The target is a bacterial DUF5619 domain-containing protein.

Target sequence: MKEIEIHTESAPDDYHAAQQIADEIAEKELGEFMLLSWYDKDRDFEAPQHSSECHLDSAIPGYVDYGHNHGAILKIDIDYGRFVYFYRGLDDTQDNEHIFDI

Starting minibinder: GMKKLALLLIKIMKAVGKELLKIAKSEREKEIVREFLDLVNELEDFANEVDDDDEELKKNLKEYAEWVIDNLIRVIKFFIRVLSQ

In silico complex, binder last:
């Protein structure tokens, strides 16, 4: 899975503003995509909320676990974990566990 | 309220997903629709937990619903492209 960290000069007002930044990058990386899970630290809100059981690793947040188990291939972290987004490509043909490097 | 609107949208999105499953030809296409429907189910579970008294949860429900709707739009665009070759 590819991970991109973005450090903004002018902090986004909220998760929706940050998502515009993240979606633009995701479109360049993946083309057509689906946003599988996300986290907003300002509200301590993750989506999906009850998507995962604590059955993989007890220390892994639910939104991370959901992304990994549902085929995420791109993680975008905005401002040191303030807004985190997990994406899958729709044109991705078969790799549920992506082995491809950069 | 917000909860009633979300539950209506959920019914609509489930119906659309079921029709997309009938259109899907490859296992890849079916997987995409199933992943979307999984998110609709997660939205439904969250919506059912929201009380009218909790203003923060109602705001979160709105954002959750918008996110799932955006995914539906992207999935529909994917199918339009696939059917167009």
């Amino acid at each position: 899975m590819k991970e991109i960290e973005i450090h903004t000069e002018s902090a986004p007002d909220d998760y929706h503003a940050a998502q515009q930044i993240a979606d633009e990058i995701a479109e360049k990386e993946l083309g057509e995509f689906m946003l599988l899970s996300w986290y907003d630290k300002d509200r301590d809100f993750e989506a999906p909320q009850h998507s995962s059981e604590c059955h993989l690793d007890s220390a892994i947040p639910g939104y991370v676990d959901y992304g990994h188990n549902h085929g995420a291939i791109l993680k975008i972290d905005i401002d040191y974990g303030r807004f985190v987004y997990f994406y899958r490509g729709l044109d991705d043909t078969q790799d549920n566990e992506h082995i491809f490097d950069i | 309220g917000m909860k009633k609107l979300a539950l209506l949208l959920i019914k609509i999105m489930k119906a659309v997903g079921k029709e997309l499953l009938k259109i899907a030809k490859s296992e890849r296409e079916k997987e995409i629709v199933r992943e979307f429907l999984d998110l609709v189910n997660e939205l439904e579970d969250f919506a059912n937990e929201v009380d009218d008294d909790d203003e923060e949860l109602k705001k979160n429900l709105k954002e959750y619903a918008e996110w799932v709707i955006d995914n539906l739009i992207r999935v529909i665009k994917f199918f339009i492209r696939v059917l167009s070759q």

All structures and outcomes here are computed, and none is measured.

The first candidate changes the binder's aspartate 38 to serine and phenylalanine 46 to tryptophan on helix 2, and glutamate 63 to leucine and tryptophan 67 to leucine on helix 3. The old tryptophan spans target Leu35, Leu36, Trp38, Ala47 and Pro48. For binding, these changes are predicted to be harmful, so the start remains the running best. Binder Leu67 reaches only target Leu35 and Trp38, and binder Trp46 misses target Phe45; thinner packing may contribute.

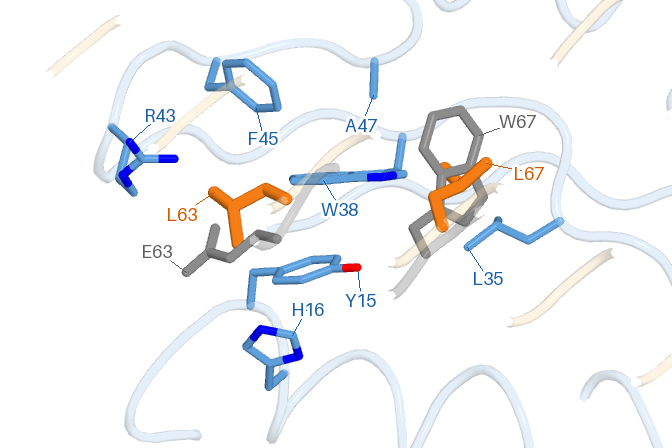
Tryptophan 67 to leucine and glutamate 63 to leucine near target Tyr15, Leu35 and Trp38, with old side chains gray, new ones orange and target residues blue. Each close-up shows one of several predicted models, with close polar atoms joined by dashes; the discussion ignores those that don't recur across predictions.

Next come glutamate 35 to aspartate, glutamate 42 to lysine, glutamate 63 to alanine and asparagine 71 to alanine. Position 35, on helix 2, hydrogen-bonds to target His70, and 71, on helix 3, to target Leu35's backbone. Predicted binding is weaker than for the running best. The aspartate pairs with target Arg88, but the backbone bond and salt bridges elsewhere disappear, perhaps outweighing that gain.

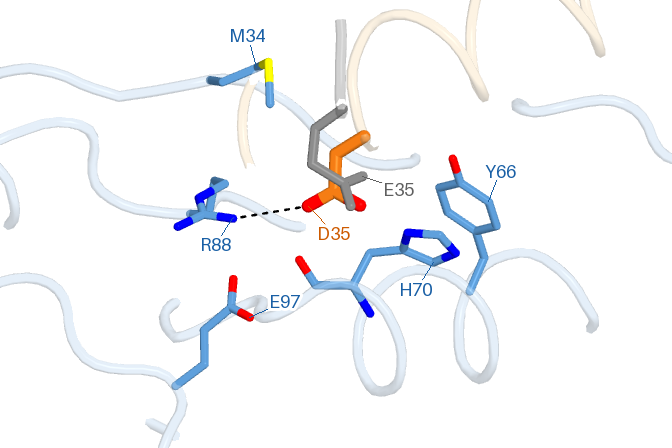
Glutamate 35 to aspartate near target His70 and Arg88.

This candidate combines aspartate 38 to glutamate, phenylalanine 46 to tryptophan, tyrosine 64 to arginine and asparagine 71 to serine. The helix 3 tyrosine grazes target Phe45, Pro48 and Gln49. The modelled interface is much less stable. The arginine adds hydrogen bonds while the serine loses its hold on target Met34 and Leu35, which hardly explains so large a drop.

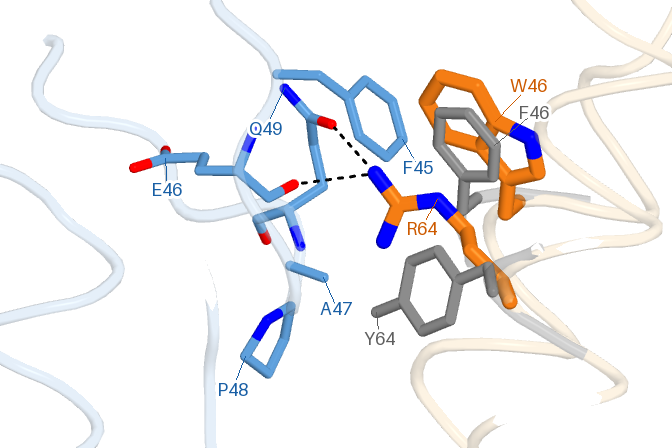
Tyrosine 64 to arginine and phenylalanine 46 to tryptophan near target Phe45 and Gln49.

Now take glutamate 35 to leucine, leucine 39 to valine, glutamate 42 to histidine and arginine 74 to asparagine. Position 39 rests against target Tyr66, and 74, on helix 3, pairs with target Glu32. The predicted effect is harmful. The new leucine reaches target Met34 and Leu36 but cannot hydrogen-bond to His70, a possible cost alongside the lost Glu32 pairing.

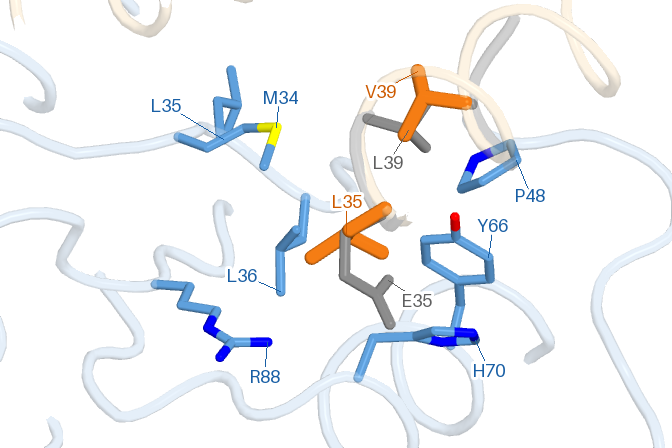
Glutamate 35 to leucine and leucine 39 to valine near target Tyr66 and His70.

Helix 3 receives glutamate 63 to valine, tyrosine 64 to phenylalanine, asparagine 71 to tyrosine and arginine 74 to tyrosine. The glutamate leans on target Tyr15. Predicted binding about matches the running best, which stays. The binder shifts, and new packing on target Phe45, Pro48 and Met34 may offset lost polar contacts.

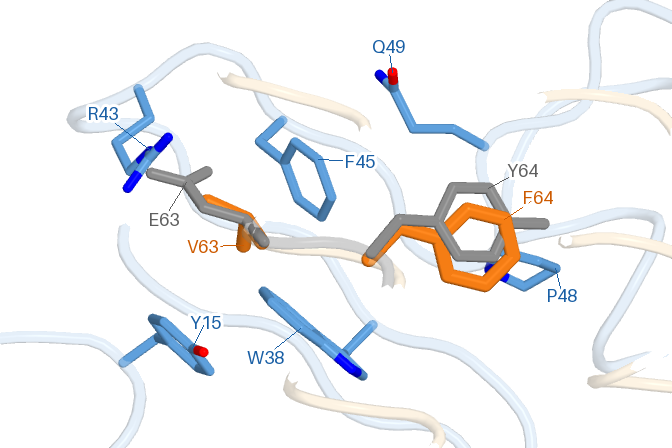
Glutamate 63 to valine and tyrosine 64 to phenylalanine near target Tyr15 and Pro48, with the old binder superimposed on the new pose.

Consider glutamate 35 to glutamine, lysine 59 to glycine, glutamate 63 to lysine and arginine 74 to glutamine. The old residues meet target His70, Tyr15 and Glu32, though lysine 59 has no steady partner. The modelled interface is plausibly as stable as before, and nothing is kept. Glutamine at 35 hydrogen-bonds to target Arg88 and His70's backbone, suggesting this site accepts a neutral polar group.

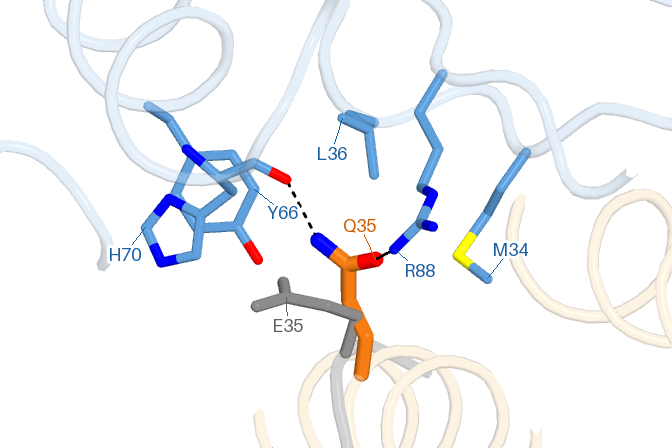
Glutamate 35 to glutamine near target His70 and Arg88.

Another candidate tries glutamate 49 to asparagine, glutamate 56 to aspartate, lysine 77 to proline and arginine 81 to alanine. Only the arginine, late in helix 3, has a firm partner, target Asp91. For binding, the set is predicted to be harmful. That salt bridge vanishes, and proline, lacking a backbone hydrogen-bond donor, may disturb the helix.

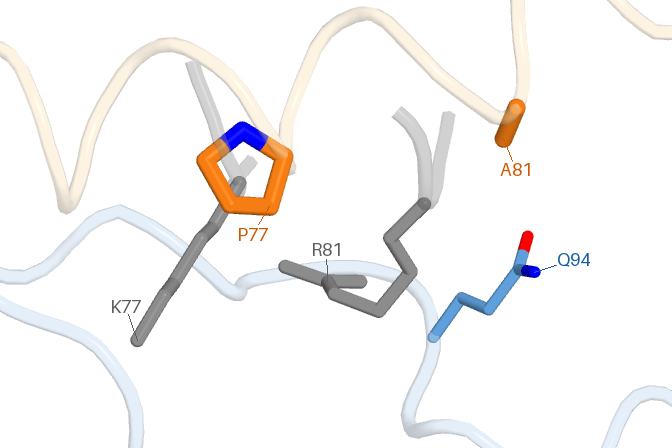
Arginine 81 to alanine and lysine 77 to proline with target Gln94, the old binder superimposed on the new pose.

Next are arginine 28 to asparagine, glutamate 35 to aspartate, glutamate 63 to alanine and tryptophan 67 to serine. The arginine, early in helix 2, sits near the like-charged target Arg88, while the tryptophan covers the patch around target Trp38. Predicted binding is stronger, making this the running best. Asparagine and aspartate both engage Arg88, and serine hydrogen-bonds to Trp38. Relieved repulsion plausibly helps, but no change is isolated; those at 35 and 63 also appeared in a losing candidate.

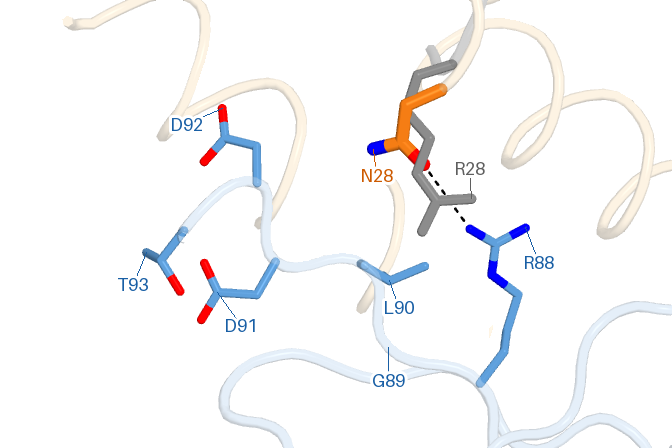
Arginine 28 to asparagine near target Arg88 and Asp92.

On this base come aspartate 35 to leucine, glutamate 42 to threonine, asparagine 60 to arginine and phenylalanine 78 to serine. On helix 3, position 60 hydrogen-bonds to target Arg43, and 78 contacts target Glu32 and Leu90. The modelled interface is plausibly less stable. Leucine forfeits the salt bridge to target Arg88, and serine loses Glu32; either could matter.

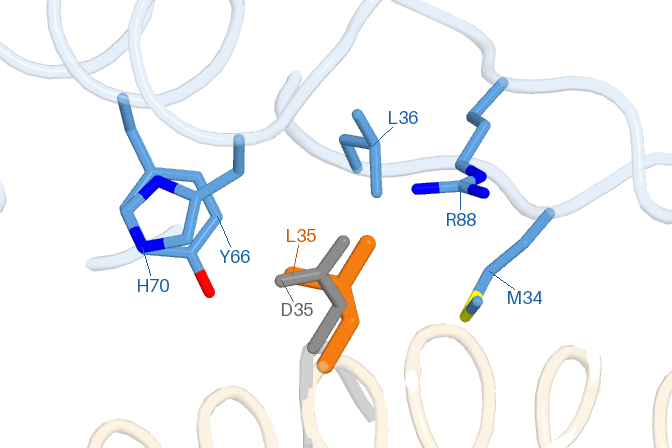
Aspartate 35 to leucine near target His70 and Arg88.

This candidate makes leucine 39 to tryptophan, glutamate 42 to leucine, arginine 74 to isoleucine and phenylalanine 78 to tyrosine. Position 39 touches target Met34 and Tyr66, and 74 now pairs with target Asp23. The predicted effect is very harmful. That pairing goes, and binder Asp35 and Asp38 lose target His70, perhaps displaced by the bulky tryptophan.

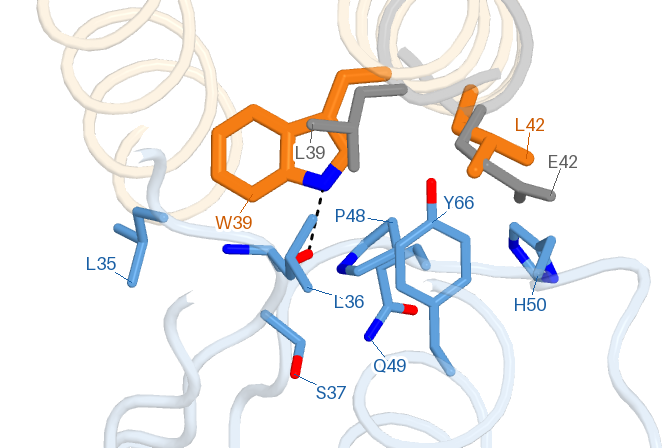
Leucine 39 to tryptophan and glutamate 42 to leucine near target Leu36, Pro48 and Tyr66.

Now take glutamate 31 to serine, asparagine 60 to aspartate, tyrosine 64 to glutamate and aspartate 70 to glutamate. Positions 31 and 70 brush target Arg88 and Gln19, 60 meets target Arg43, and 64 lies against target Ala47 and Pro48. Predicted binding is stronger, and all four join the running best. Positions 31, 64 and 70 hydrogen-bond to target Arg88, Gln49's backbone and Gln19 respectively, while binder Asp60 and Glu56 form salt bridges with Arg43. The gain is probably shared among these polar contacts.

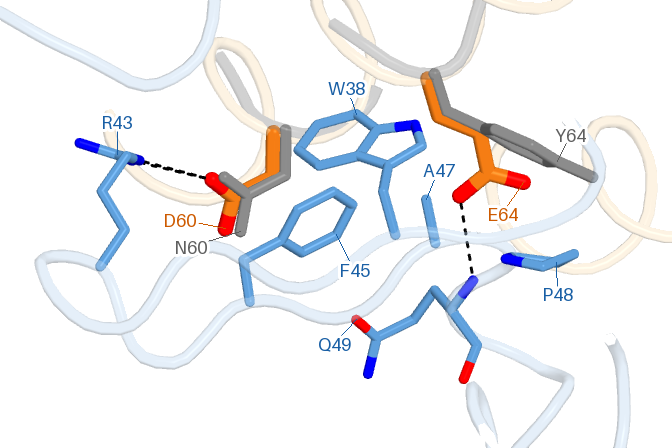
Tyrosine 64 to glutamate and asparagine 60 to aspartate near target Arg43, Pro48 and Gln49.

Next come isoleucine 23 to leucine on helix 1, aspartate 45 to lysine, leucine 57 to alanine and aspartate 60 to asparagine. Only 45 and 60 touch the target, at His50 and at Arg43 and Phe45. The modelled interface is about as stable, so the running best stands. The salt bridges to Arg43 disappear, but asparagine's hydrogen bond apparently suffices.

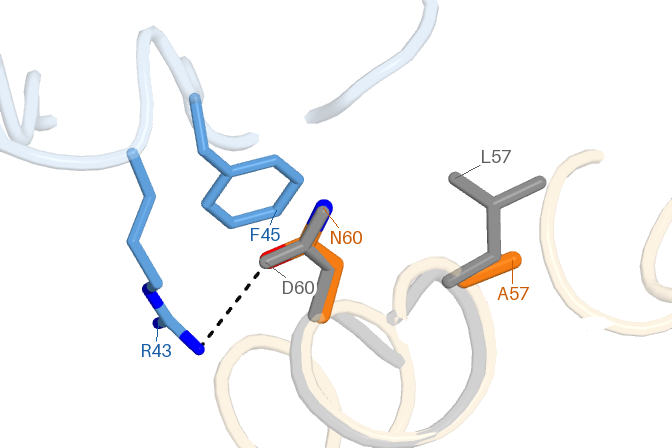
Aspartate 60 to asparagine and leucine 57 to alanine, with target Arg43 and Phe45.

Consider isoleucine 32 to tryptophan, aspartate 35 to leucine, aspartate 60 to glutamate and lysine 77 to asparagine. The helix 2 isoleucine rests on target Leu90, and the aspartates pair with target Arg88 and Arg43. For binding, this is predicted to be harmful. Tryptophan packs more widely, but both pairings break, suggesting that reach matters alongside charge at 60.

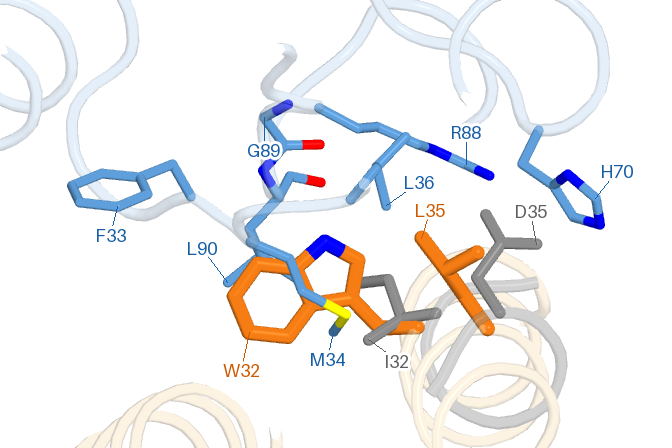
Aspartate 35 to leucine and isoleucine 32 to tryptophan near target Met34, Arg88 and Leu90.

Another candidate combines glutamate 42 to valine, glutamate 56 to serine, aspartate 60 to proline and asparagine 71 to lysine. Position 42 contacts target Pro48 and Tyr66, while 56 and 60 hold target Arg43. Predicted binding is far weaker than for the running best. Valine loses Tyr66, neither replacement at 56 or 60 holds Arg43, and proline may distort helix 3.

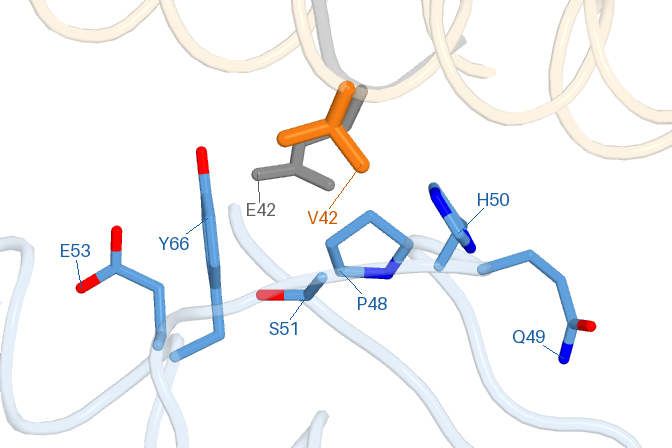
Glutamate 42 to valine near target Pro48, Ser51 and Tyr66.

Loop changes lysine 25 to arginine and serine 26 to threonine accompany glutamate 56 to arginine and asparagine 71 to valine. The loop residues lack steady partners; 56 pairs with target Arg43, and 71 bonds to target Leu35's backbone. The modelled interface is plausibly as stable as before, and nothing carries forward. Valine still packs against target Met34 and Leu35, so that bond seems dispensable.

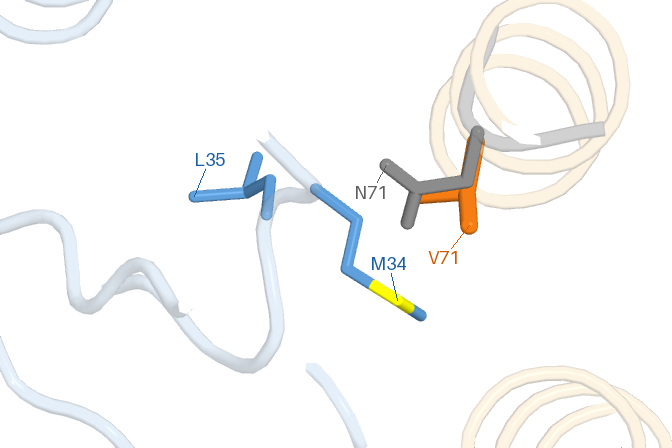
Asparagine 71 to valine beside target Met34 and Leu35.

Now come aspartate 45 to lysine, aspartate 60 to asparagine, alanine 63 to serine and isoleucine 80 to lysine. The alanine sits against target Tyr15 and Trp38, and the aspartates meet target His50 and Arg43. The predicted effect is inconsequential, leaving the running best unchanged. Serine hydrogen-bonds to Tyr15 and Arg43, possibly compensating for lost salt bridges.

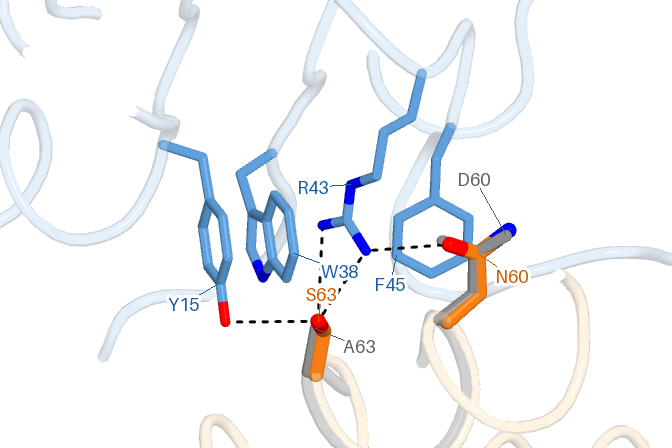
Alanine 63 to serine and aspartate 60 to asparagine near target Tyr15, Trp38 and Arg43.

This candidate tries lysine 25 to valine, phenylalanine 46 to tyrosine, phenylalanine 78 to methionine and arginine 81 to asparagine. Position 46 contacts target Phe45 and Gln49; 78 and 81 both meet target Glu32. Predicted binding is weaker than for the running best. Tyrosine keeps its partners, so lost Glu32 contacts and the broken salt bridge to target Asp91 are likelier causes.

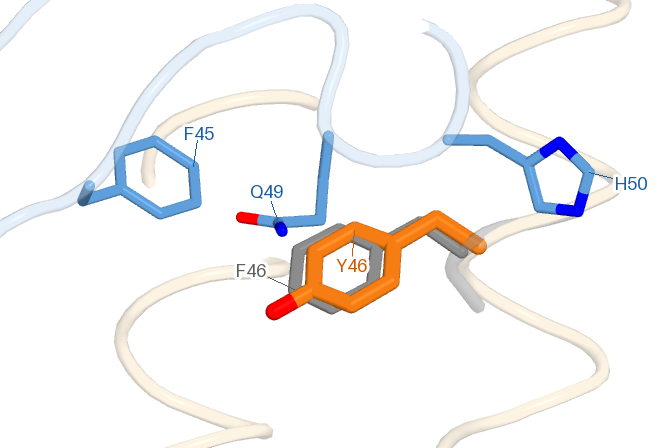
Phenylalanine 46 to tyrosine near target Phe45 and Gln49.

Helix 2 receives aspartate 35 to asparagine, leucine 39 to methionine, phenylalanine 46 to arginine and glutamate 49 to alanine. Their target partners include Arg88, Tyr66, Phe45 and His50 respectively. The modelled interface is about as stable, and the running best stays. Asparagine bonds to target His70's backbone and flexible methionine finds target Met34 and Leu36, perhaps balancing the losses at Arg88 and His50.

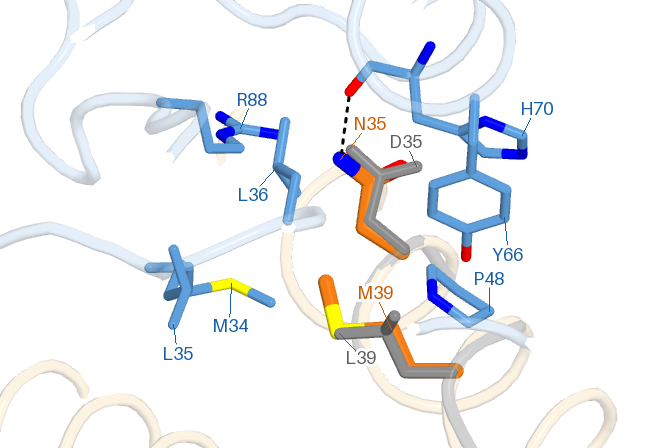
Leucine 39 to methionine and aspartate 35 to asparagine near target Met34, Leu36 and His70.

Next are glutamate 42 to leucine, valine 75 to leucine, lysine 77 to leucine and arginine 81 to tryptophan. The glutamate touches target Pro48 and Tyr66, and the arginine pairs with target Glu32 and Asp91. For binding, the set is predicted to be inconsequential and is not kept. Leucine preserves the packing at 42; the contacts do not explain why losing the arginine's salt bridges costs so little.

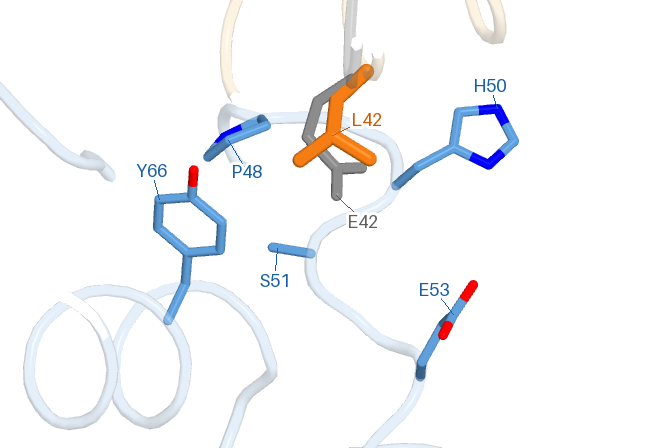
Glutamate 42 to leucine near target Pro48 and Tyr66.

The best design overall joins the two accepted sets, at positions 28, 35, 63 and 67 and at 31, 60, 64 and 70. It has a confidently modelled interface and is predicted to bind better than the start.

Final sequence: GMKKLALLLIKIMKAVGKELLKIAKSENEKSIVRDFLDLVNELEDFANEVDDDDEELKKDLKAEAESVIENLIRVIKFFIRVLSQ

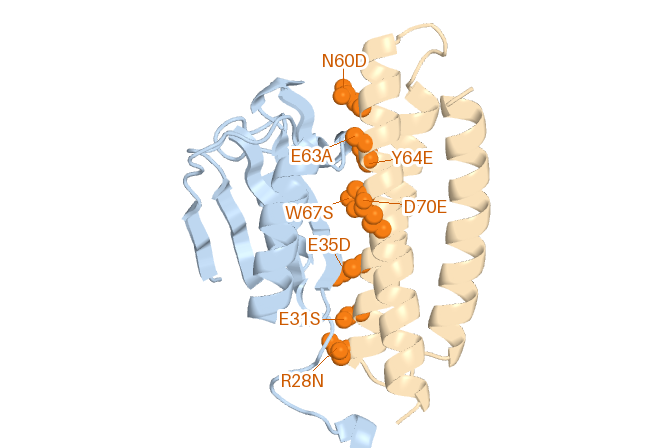
The final complex, with the target pale blue, the binder pale orange and side chains that differ from the start as orange spheres.

The predictions favor polar partners for the target's arginines: asparagine, serine and aspartate at binder positions 28, 31 and 35 around Arg88, and aspartate or asparagine at 60 for Arg43. Small residues at 63 and 67 suit target Trp38, while glutamates at 64 and 70 reach target Gln49 and Gln19. Binder Ile32, Leu39, Phe46 and Phe78 supply hydrophobic packing, and binder Arg74 and Arg81 meet target acids, though both can be replaced in some combinations.

The predictions disfavor leucine at 35, tryptophan at 32, 39 or 46, replacing phenylalanine 78, and proline in helix 3. Because changes always came in groups, these preferences remain inferences.